# Substitutions in an antibody Fv against ribosomal protein bS1

The target is the S1 motif domain of small ribosomal subunit protein bS1 from Rhodopseudomonas palustris.

Target sequence: NEKVFGVIFNQVKGGFTVDLDGAVAFLPRSQVDIRPIRDVAPLMNNSQPFQILKMDRRRGNIVVSRR

Starting Fv, numbered sequentially along each chain: VH: EVQLVESGGGLVRPGRSLRLSCTVSGFTSSFSYMSWVRQAPGKGLEWISFIRKFRSDVTKEYAASVKGRFTISRDDSKNIAYLQMNSLKTEDTAVYYCTRPLVTYSGPRLIIGFGVWGQGTTVTVSS VL: DIQMTQSPSSLSASVGDRVTITCRTSQDIGEGVAWYQQKPGKAPKLLIFDADKLLTGVPSRFSGSGSGTVFTLTISSLQPEDFAAYYCQQSYDYGFTFGQGTRLEIK

Co-folded model of the target and the binder:
Amino acid sequence: NEKVFGVIFNQVKGGFTVDLDGAVAFLPRSQVDIRPIRDVAPLMNNSQPFQILKMDRRRGNIVVSRR
Amino acid sequence: EVQLVESGGGLVRPGRSLRLSCTVSGFTSSFSYMSWVRQAPGKGLEWISFIRKFRSDVTKEYAASVKGRFTISRDDSKNIAYLQMNSLKTEDTAVYYCTRPLVTYSGPRLIIGFGVWGQGTTVTVSS
Amino acid sequence: DIQMTQSPSSLSASVGDRVTITCRTSQDIGEGVAWYQQKPGKAPKLLIFDADKLLTGVPSRFSGSGSGTVFTLTISSLQPEDFAAYYCQQSYDYGFTFGQGTRLEIK
């Protein structure tokens, strides 16, 4: 729903982890770009804008998109 | 590298209160996830409290043994987490550790263990 | 609450031995187990998460296995610095219950 800045820092099953100023969000591989991206290395470790798609308040899971 | 230092332990009488502090230092200034674990003399480890804060969204959880008596909180401007312990009982005697959870995604699970620990602070509740 | 039961409670072994510690859970928790080492007077140290994944920097002689309700920690060749207490922990749900511990002593 809203935009936040974050840093992609690790690859996990199905996507990536994003540091949102200390909280950890999940970036699904399909949400990296409108097009399929083969090499994500240039996107790693750089602050970028993301959109929050979901927040699960009980479990604390956060899902973001870069599209 | 993240470092955690607890303080505020001491000797208190049953029924009294004590506040523990956990100062977070190192490379990161953020500590969205913090937890407290205690260990009574000669006993094993017991998780007691957890806090997650992201922007205005705050979640706090407590073990049944302390729920209603202990309150976890934090001061973001000082990078300090607190454990307010009220109505202390002799069974609350323990070394109290603050910990930083290891946070990643493993299926639906977010917290997969406690990766960084302070040195502990001792609380003794005795007449 | 999810109960975690370790066996044995204590164990004597010699340098070079293979050591196995077992943790049983009161319900199916998938791979939601972590293992810790704690030396006297020190804070616990995380060794393994998700049942079988070694934290960076943990010696390869440590390994974990299991899923569901039975989990093991194995030290393939015991070293002098491995004498400590060991704890399993469920990371499946809040409560984060620890086992009662296993004390590993030199024979």

All structures and binding outcomes here are computed predictions, not measurements.

## H:R52A/H:F54W/L:Y94Q

In the binder's heavy chain (H:), CDR-H2 residue H:Phe54 lies against a hydrophobic patch formed by the target's Leu20, Ala23, Ile52, Met55 and Ile62 (target residues carry no prefix). H:Arg52 touches Gly60 and hydrogen-bonds to the Arg57 backbone. In the light chain (L:), CDR-L3 residue L:Tyr94 bonds to the Arg58 backbone.

Predicted affinity for the triple mutant goes up sharply, making it the incumbent, the design that subsequent mutants build on. H:Trp54 covers the same patch, reaches Val4 and hydrogen-bonds to the Leu20 backbone, while H:Ala52 and L:Gln94 only graze the target. The larger ring is a plausible source of the gain, though removing an arginine beside the target's arginine-rich loop could also help.

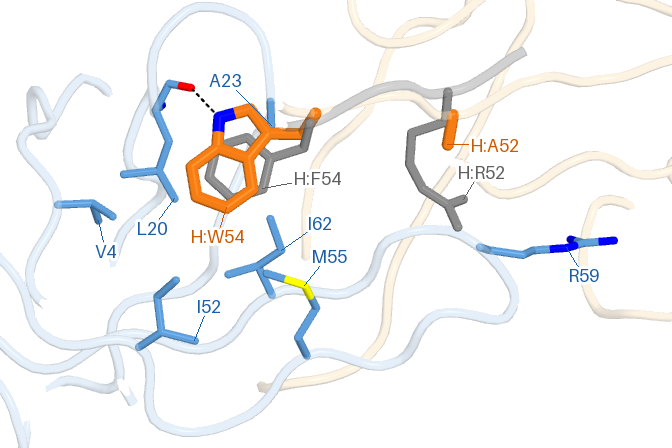
H:F54W and H:R52A near the target's Leu20, Ile52, Met55 and Arg59, with old side chains in gray, new ones in orange and target residues in blue. The close-ups each come from a single predicted structure, whose polar contacts are dashed; the description keeps to bonds found in a majority of the models.

## H:G107N/L:D93Y

H:Gly107, in CDR-H3, shares a backbone hydrogen bond with Lys13. L:Asp93 forms a salt bridge with Arg58.

The pair appears highly detrimental to predicted binding, and the incumbent stays. No reliable complex emerges, so there are no new contacts to inspect. Tyrosine cannot replace the charge pairing with Arg58, which is one possible cause.

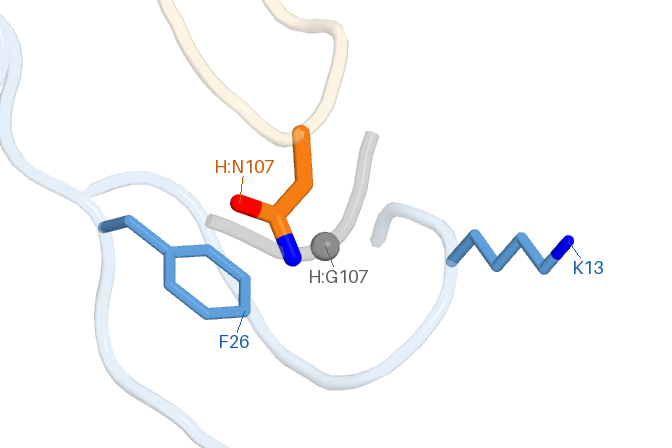
H:G107N beside the target's Lys13 and Phe26.

## H:V103D/H:G107D/H:L110E

All three sites are in CDR-H3. H:Val103 rests on Val24, H:Gly107 bonds to the Lys13 backbone, and H:Leu110 leans against Arg59.

With these acids in place, the binder is predicted to hold the target much more loosely, so they are dropped. The pose shifts: H:Asp107 meets Val12, the other two acids find no lasting partner, and H:Ser32 loses its bonds to the Gly22 and Ala23 backbone. Even near basic residues, carboxylates seem poor replacements for nonpolar contacts.

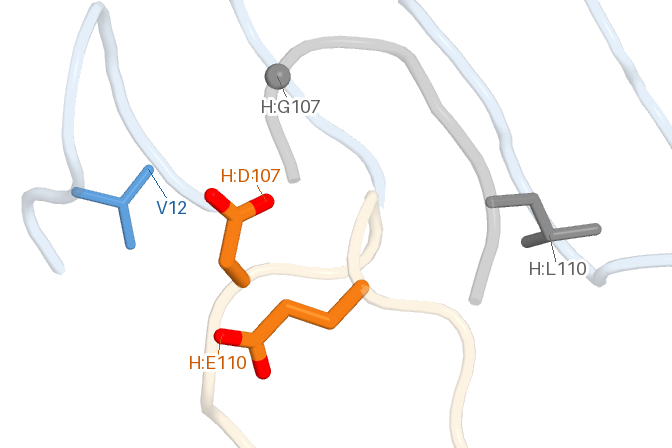
H:G107D and H:L110E with the target's Val12, the old binder laid onto the new pose.

## H:F31K/H:S56D/H:V58I/H:P108E

H:Pro108 touches Phe26, and its backbone hydrogen-bonds to Asn61. H:Phe31 in CDR-H1, and H:Ser56 and H:Val58 in CDR-H2, have no stable target contact.

Against the incumbent, this mutant is predicted to be stronger, and all four substitutions carry forward. H:Lys31 forms a salt bridge with Asp21 and a backbone bond with Gly22. H:Glu108 keeps the proline's contacts, adds Val63 and pairs with Lys54. Since H:Asp56 and H:Ile58 still make no steady contact, the well-placed charges are the likelier contributors.

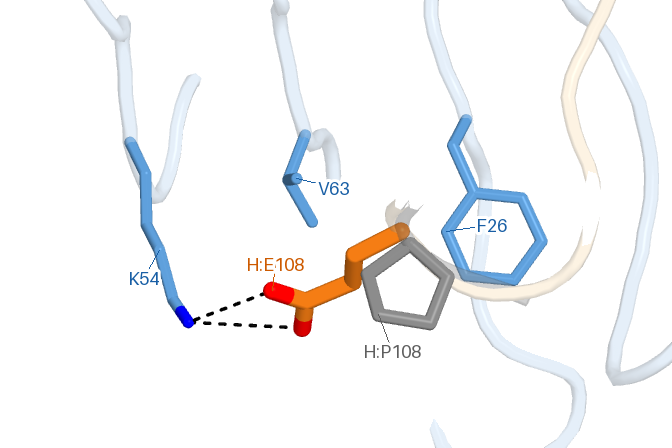
H:P108E among the target's Phe26, Lys54 and Val63.

## H:Y33R/H:F50R/H:E108Q/H:L110F

H:Tyr33 touches Ala23 and bonds to the Val24 backbone, while H:Phe50 brushes Arg59. H:Glu108 pairs with Lys54, and H:Leu110 contacts Arg59 and Asn61.

If these substitutions are made, the binder is expected to bind far worse, so the incumbent stands. The model finds no dependable pose. Adding arginines near a basic loop while neutralizing the partner of Lys54 probably makes for a poor electrostatic match.

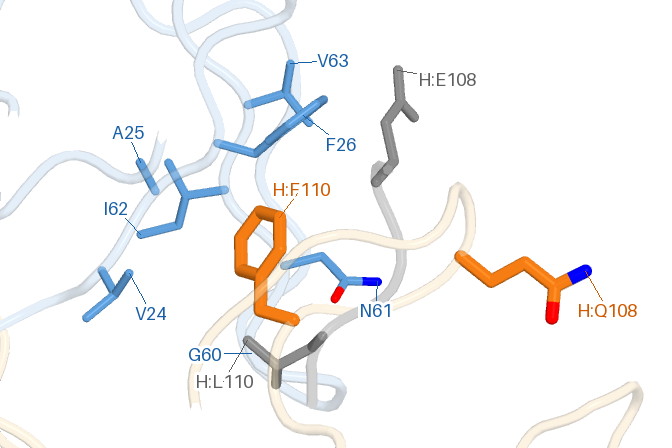
H:L110F and H:E108Q near the target's Phe26, Gly60, Asn61 and Val63.

## H:S30R/H:R55Y/H:Y105K/H:E108H

H:Tyr105 lies across Val24, Ala25, Phe26 and Asn61, hydrogen-bonding to the backbone of Val24 and Ile62. H:Arg55 and H:Glu108 pair with Glu2 and Lys54, respectively. H:Ser30 skims Gly22 and Val24.

The modelled mutant engages the target far less strongly than the incumbent and is discarded. Its placement is too uncertain to read contacts from. Losing the tyrosine's ring and hydroxyl is a reasonable suspect, though the charge changes cloud the picture.

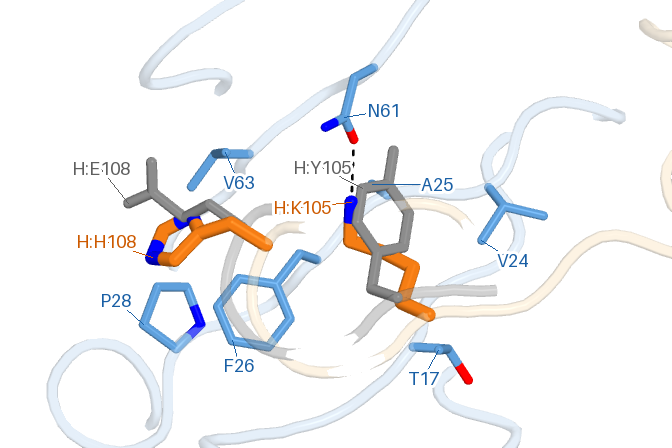
H:Y105K and H:E108H near the target's Val24, Phe26, Asn61 and Val63.

## H:F50M/H:R55H/H:L110R/L:S91D

Three of these sites meet Arg59: H:Phe50 lightly, H:Leu110 by leaning on it and on Asn61, and L:Ser91 through a backbone hydrogen bond. H:Arg55 pairs with Glu2.

Predicted affinity drops steeply, and the incumbent is kept. With no trustworthy pose, the cause is unresolved, although an arginine at H:110 could repel Arg59.

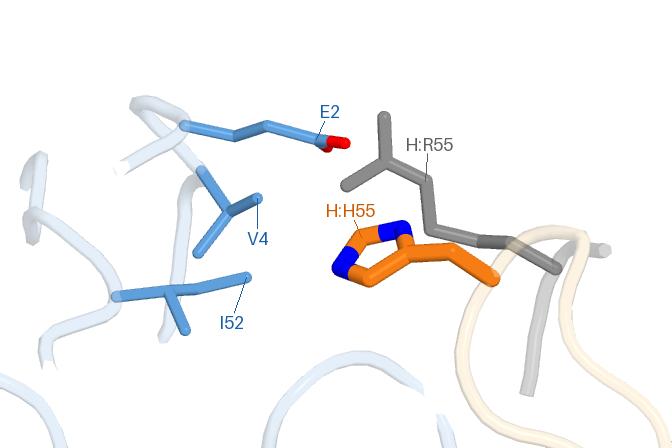
H:R55H near the target's Glu2, Val4 and Ile52, the mutant laid onto the earlier design's pose.

## H:S29N/H:S32H/H:T59Q/H:Y105F

H:Ser32 hydrogen-bonds to the backbone of Gly22 and Ala23, as H:Tyr105 does to Val24 and Ile62. H:Thr59 bonds to the Arg57 backbone and touches Arg58 and Arg59. H:Ser29 lies at the fringe, by Asp19 and Gly22.

This set appears strongly detrimental in the prediction and is not kept. H:Phe105 still covers Val24 through Phe26 but has no hydroxyl to bond with. H:His32 trades the serine's bonds for one to the Asp21 backbone, H:Gln59 retains only the Arg57 bond, and H:Asn29 reaches Phe9. The lost bonds to the target's backbone likely matter most.

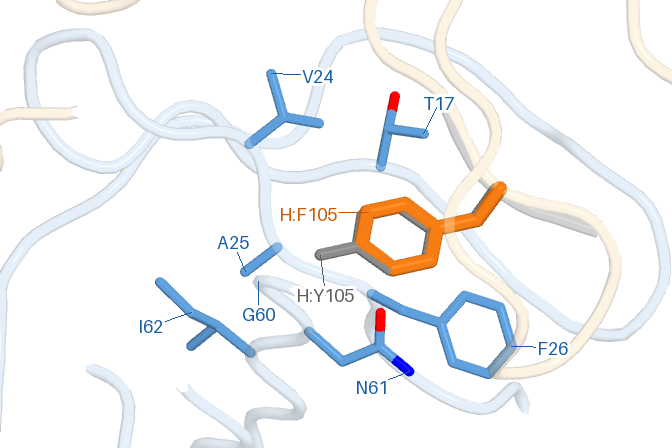
H:Y105F beside the target's Val24, Ala25, Phe26 and Ile62.

## H:S32V/H:W54G/L:Q94W/L:G95Y

H:Ser32 grips the Gly22–Ala23 backbone, and H:Trp54 covers the hydrophobic patch. L:Gln94 grazes Arg59, to which L:Gly95 makes a backbone hydrogen bond.

Carrying these changes, the binder is predicted to bind more loosely, leaving the incumbent in place. H:Val32 and H:Gly54 hardly reach the target, and L:Tyr95 has no steady contact. L:Trp94 picks up Gly60, apparently too little to offset an uncovered patch and the missing hydrogen bonds.

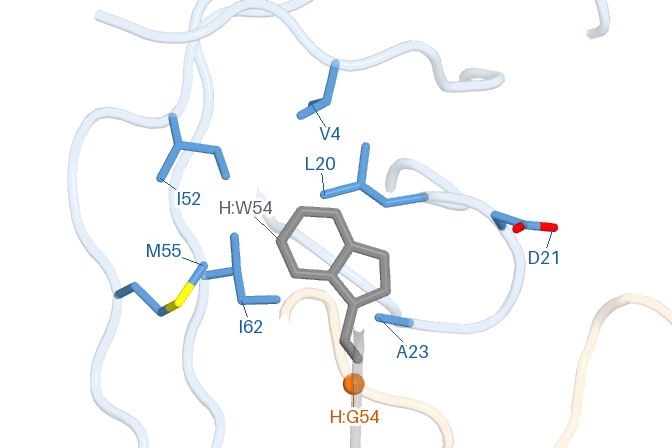
H:W54G at the target's Val4, Leu20, Ile52, Met55 and Ile62.

## H:S30R/H:S32N/H:Y33W/L:Q94T

H:Ser32 and H:Tyr33 together bond to the backbone from Gly22 to Val24. H:Ser30 has only glancing contact with Gly22 and Val24, and L:Gln94 with Arg59.

Compared with the incumbent, the prediction is weaker, and the mutant is set aside. H:Asn32 touches Gly22 and Ala23 without hydrogen-bonding, and H:Trp33 merely skims Arg59 and Gly60. H:Arg30 gains contact with Phe9 and Val24, while L:Thr94 stays peripheral. Extra surface contact seems not to replace precisely placed hydroxyls.

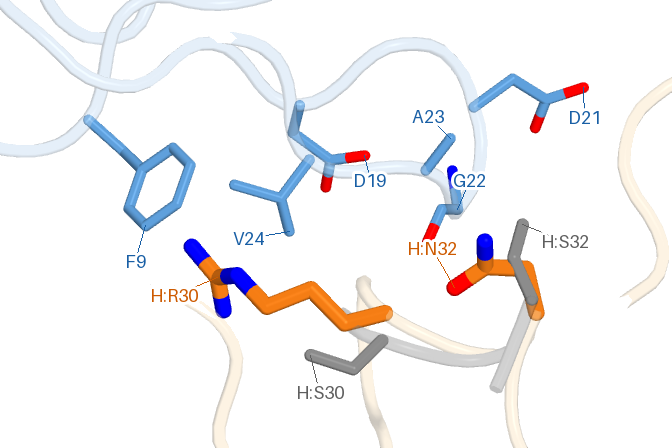
H:S32N and H:S30R near the target's Phe9, Gly22, Ala23 and Val24.

## H:Y33D/H:Y105Q/H:G107T/L:G95P

H:Tyr33 and H:Tyr105 both bond to the Val24 backbone. H:Gly107 and L:Gly95 use their own backbones to bond with Lys13 and Arg59, respectively.

With these substitutions, the binder is expected to bind far worse, and the incumbent holds. No convincing complex is predicted. Removing both tyrosines could be enough, and proline may also distort CDR-L3.

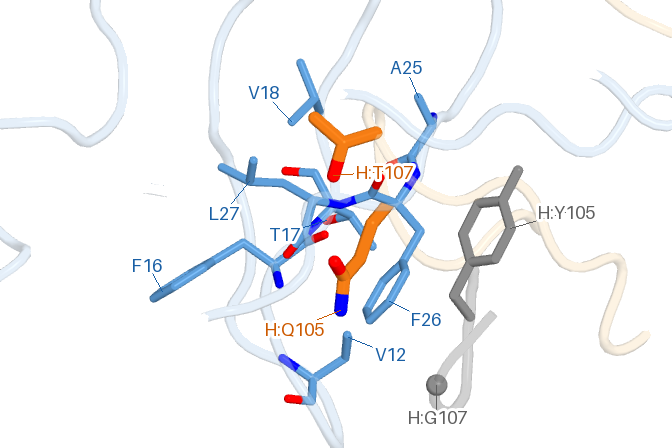
H:Y105Q and H:G107T near the target's Val12, Thr17, Ala25 and Phe26, the mutant laid onto the earlier design's pose.

## H:A52F/H:G107N

H:Ala52 only just reaches Arg59, and H:Gly107 has its backbone bond to Lys13.

In the model, this mutant engages the target more strongly than the incumbent and replaces it. H:Phe52 nestles against Ala23, Met55, Arg59 and Gly60, probably filling space that alanine left open. H:Asn107 keeps the backbone bond and adds further contact with Lys13. Its tolerance here points to L:D93Y as the problem in the earlier pairing, although the background has since changed.

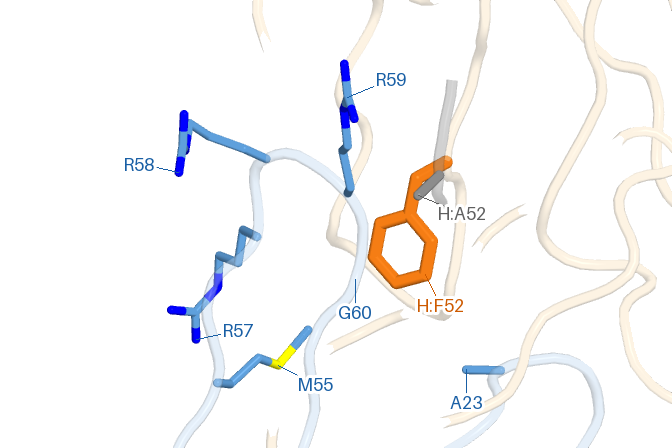
H:A52F among the target's Ala23, Met55, Arg59 and Gly60.

## H:R55V/H:V103L/H:Y105F/H:N107K

H:Arg55 pairs with Glu2, H:Val103 rests on Val24, and H:Asn107 holds Lys13. H:Tyr105 now bonds to the backbone of Gly60 as well as Val24 and Ile62.

Predicted affinity falls a long way, so the incumbent remains. The pose moves, and H:Lys31 and H:Ser32 lose backbone bonds to Gly22. H:Val55 touches Met55 and H:Leu103 stays on Val24, but H:Lys107 loses Lys13, perhaps through repulsion. H:Phe105 again makes contact without hydrogen bonds, strengthening the case for the hydroxyl.

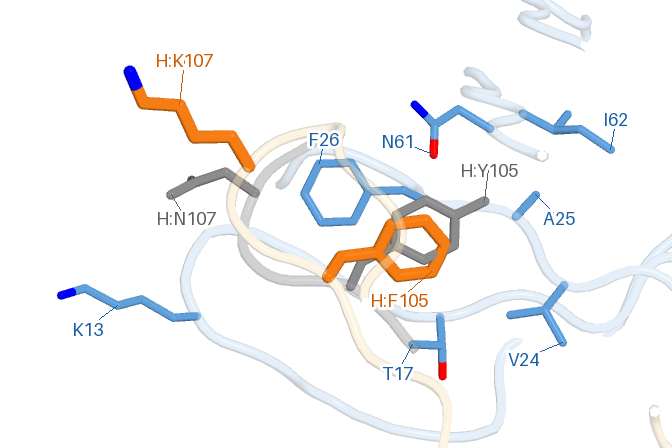
H:Y105F and H:N107K near the target's Lys13, Val24, Phe26 and Ile62.

## H:S30G/H:R55S/H:N107S/L:Q94A

H:Arg55 has its salt bridge to Glu2, and H:Asn107 sits against Lys13. H:Ser30 and L:Gln94 lightly touch Gly22/Val24 and Arg59, respectively.

These substitutions appear roughly inconsequential for predicted binding, and the incumbent is retained. H:Ser55 gives up the salt bridge, H:Ser107 preserves the backbone bond, and H:Gly30 and L:Ala94 remain marginal. The Glu2 pairing thus looks dispensable, suggesting that its loss does not explain the earlier setbacks.

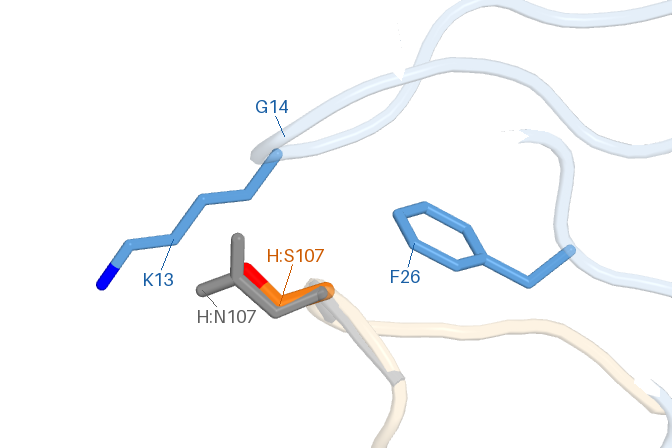
H:N107S beside the target's Lys13, Gly14 and Phe26.

## H:S32T/H:S106E/H:E108G/L:S91D

H:Ser32 bonds to Gly22 and Ala23, and H:Glu108 engages Phe26, Lys54, Asn61 and Val63. H:Ser106 brushes Lys13, while L:Ser91 makes a backbone bond to Arg59.

So altered, the binder is predicted to bind much more loosely, and the changes are dropped. In a shifted pose, H:Thr32 touches Ala23 without hydrogen bonds, and H:Glu106 and H:Gly108 have no steady partners. L:Asp91 gains a salt bridge to Arg59, but H:Lys31 loses its own to Asp21. The new charge pair apparently cannot cover the losses in the heavy chain.

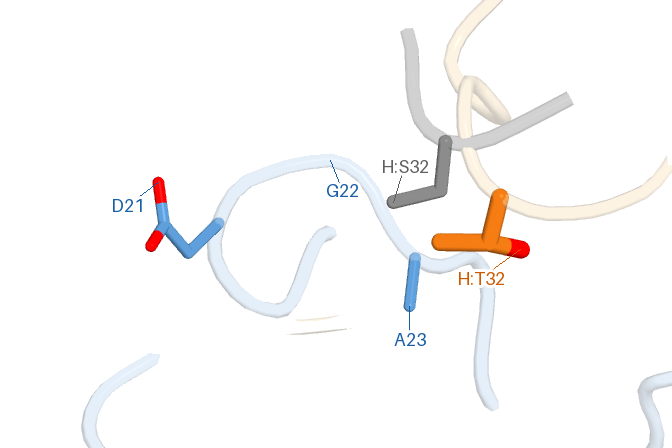
H:S32T beside the target's Asp21, Gly22 and Ala23.

## H:F27G/H:F52Y/H:R55K/H:Y105S

H:Phe52 sits between Ala23, Met55, Arg59 and Gly60, and H:Tyr105 spans Val24 through Phe26. H:Arg55 pairs with Glu2, and H:Phe27 skims Asp19.

Against the incumbent, this mutant is predicted to be far weaker and is not adopted. H:Tyr52, H:Lys55 and H:Ser105 make only faint contact, H:Gly27 makes nothing stable, and L:Asp93 loses Arg58. Serine is probably too short to stand in for tyrosine at H:105, and a hydroxyl may fit poorly at H:52.

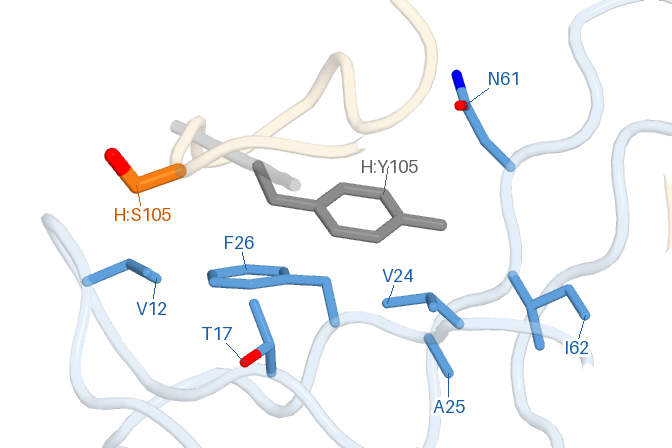
H:Y105S near the target's Val12, Val24, Phe26 and Ile62.

## H:F31K/H:R52F/H:F54W/H:S56D/H:V58I/H:G107N/H:P108E/L:Y94Q

The best design overall is the incumbent established by H:A52F/H:G107N. It is predicted to bind far better than the starting Fv, with a confidently modelled interface.

Its sequence: VH: EVQLVESGGGLVRPGRSLRLSCTVSGFTSSKSYMSWVRQAPGKGLEWISFIFKWRDDITKEYAASVKGRFTISRDDSKNIAYLQMNSLKTEDTAVYYCTRPLVTYSNERLIIGFGVWGQGTTVTVSS VL: DIQMTQSPSSLSASVGDRVTITCRTSQDIGEGVAWYQQKPGKAPKLLIFDADKLLTGVPSRFSGSGSGTVFTLTISSLQPEDFAAYYCQQSYDQGFTFGQGTRLEIK

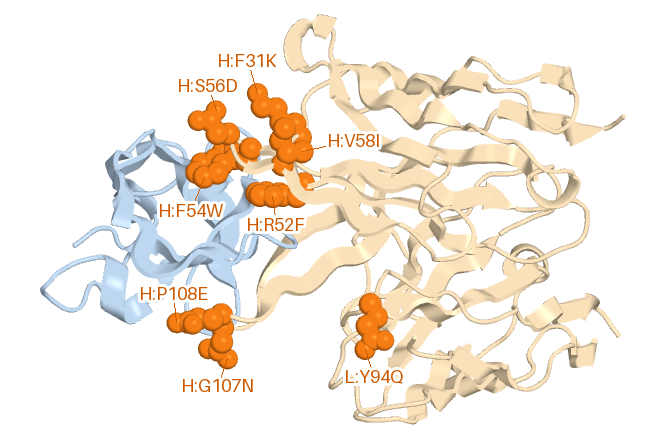
The final complex, with the target in pale blue, the binder in pale orange and side chains that differ from the start as orange spheres.

## What the target wants from a binder

Because substitutions came in groups, preferences at single positions are inferences. The predictions favor large aromatics in CDR-H2: tryptophan at H:54 over the patch around Leu20, Ile52, Met55 and Ile62, and phenylalanine at H:52 beside Met55 and Gly60. They also favor hydroxyls that reach the target's exposed backbone, from H:Ser32, H:Tyr33 and H:Tyr105. Every mutant that replaced one of these three fared worse, even when the replacement was as similar as threonine or phenylalanine.

Charges are favored where they have a specific partner: H:Lys31 with Asp21, H:Glu108 with Lys54, and L:Asp93 with Arg58. H:107 accepts glycine, asparagine or serine, each keeping the backbone bond to Lys13, while H:30, H:55 and L:94 tolerate small side chains.

The predictions argue against trading the nonpolar contacts of H:Val103 and H:Leu110 for charges, crowding the Arg57–Arg59 loop with more arginines, or giving up hydrogen bonds to the target's backbone for extra bulk.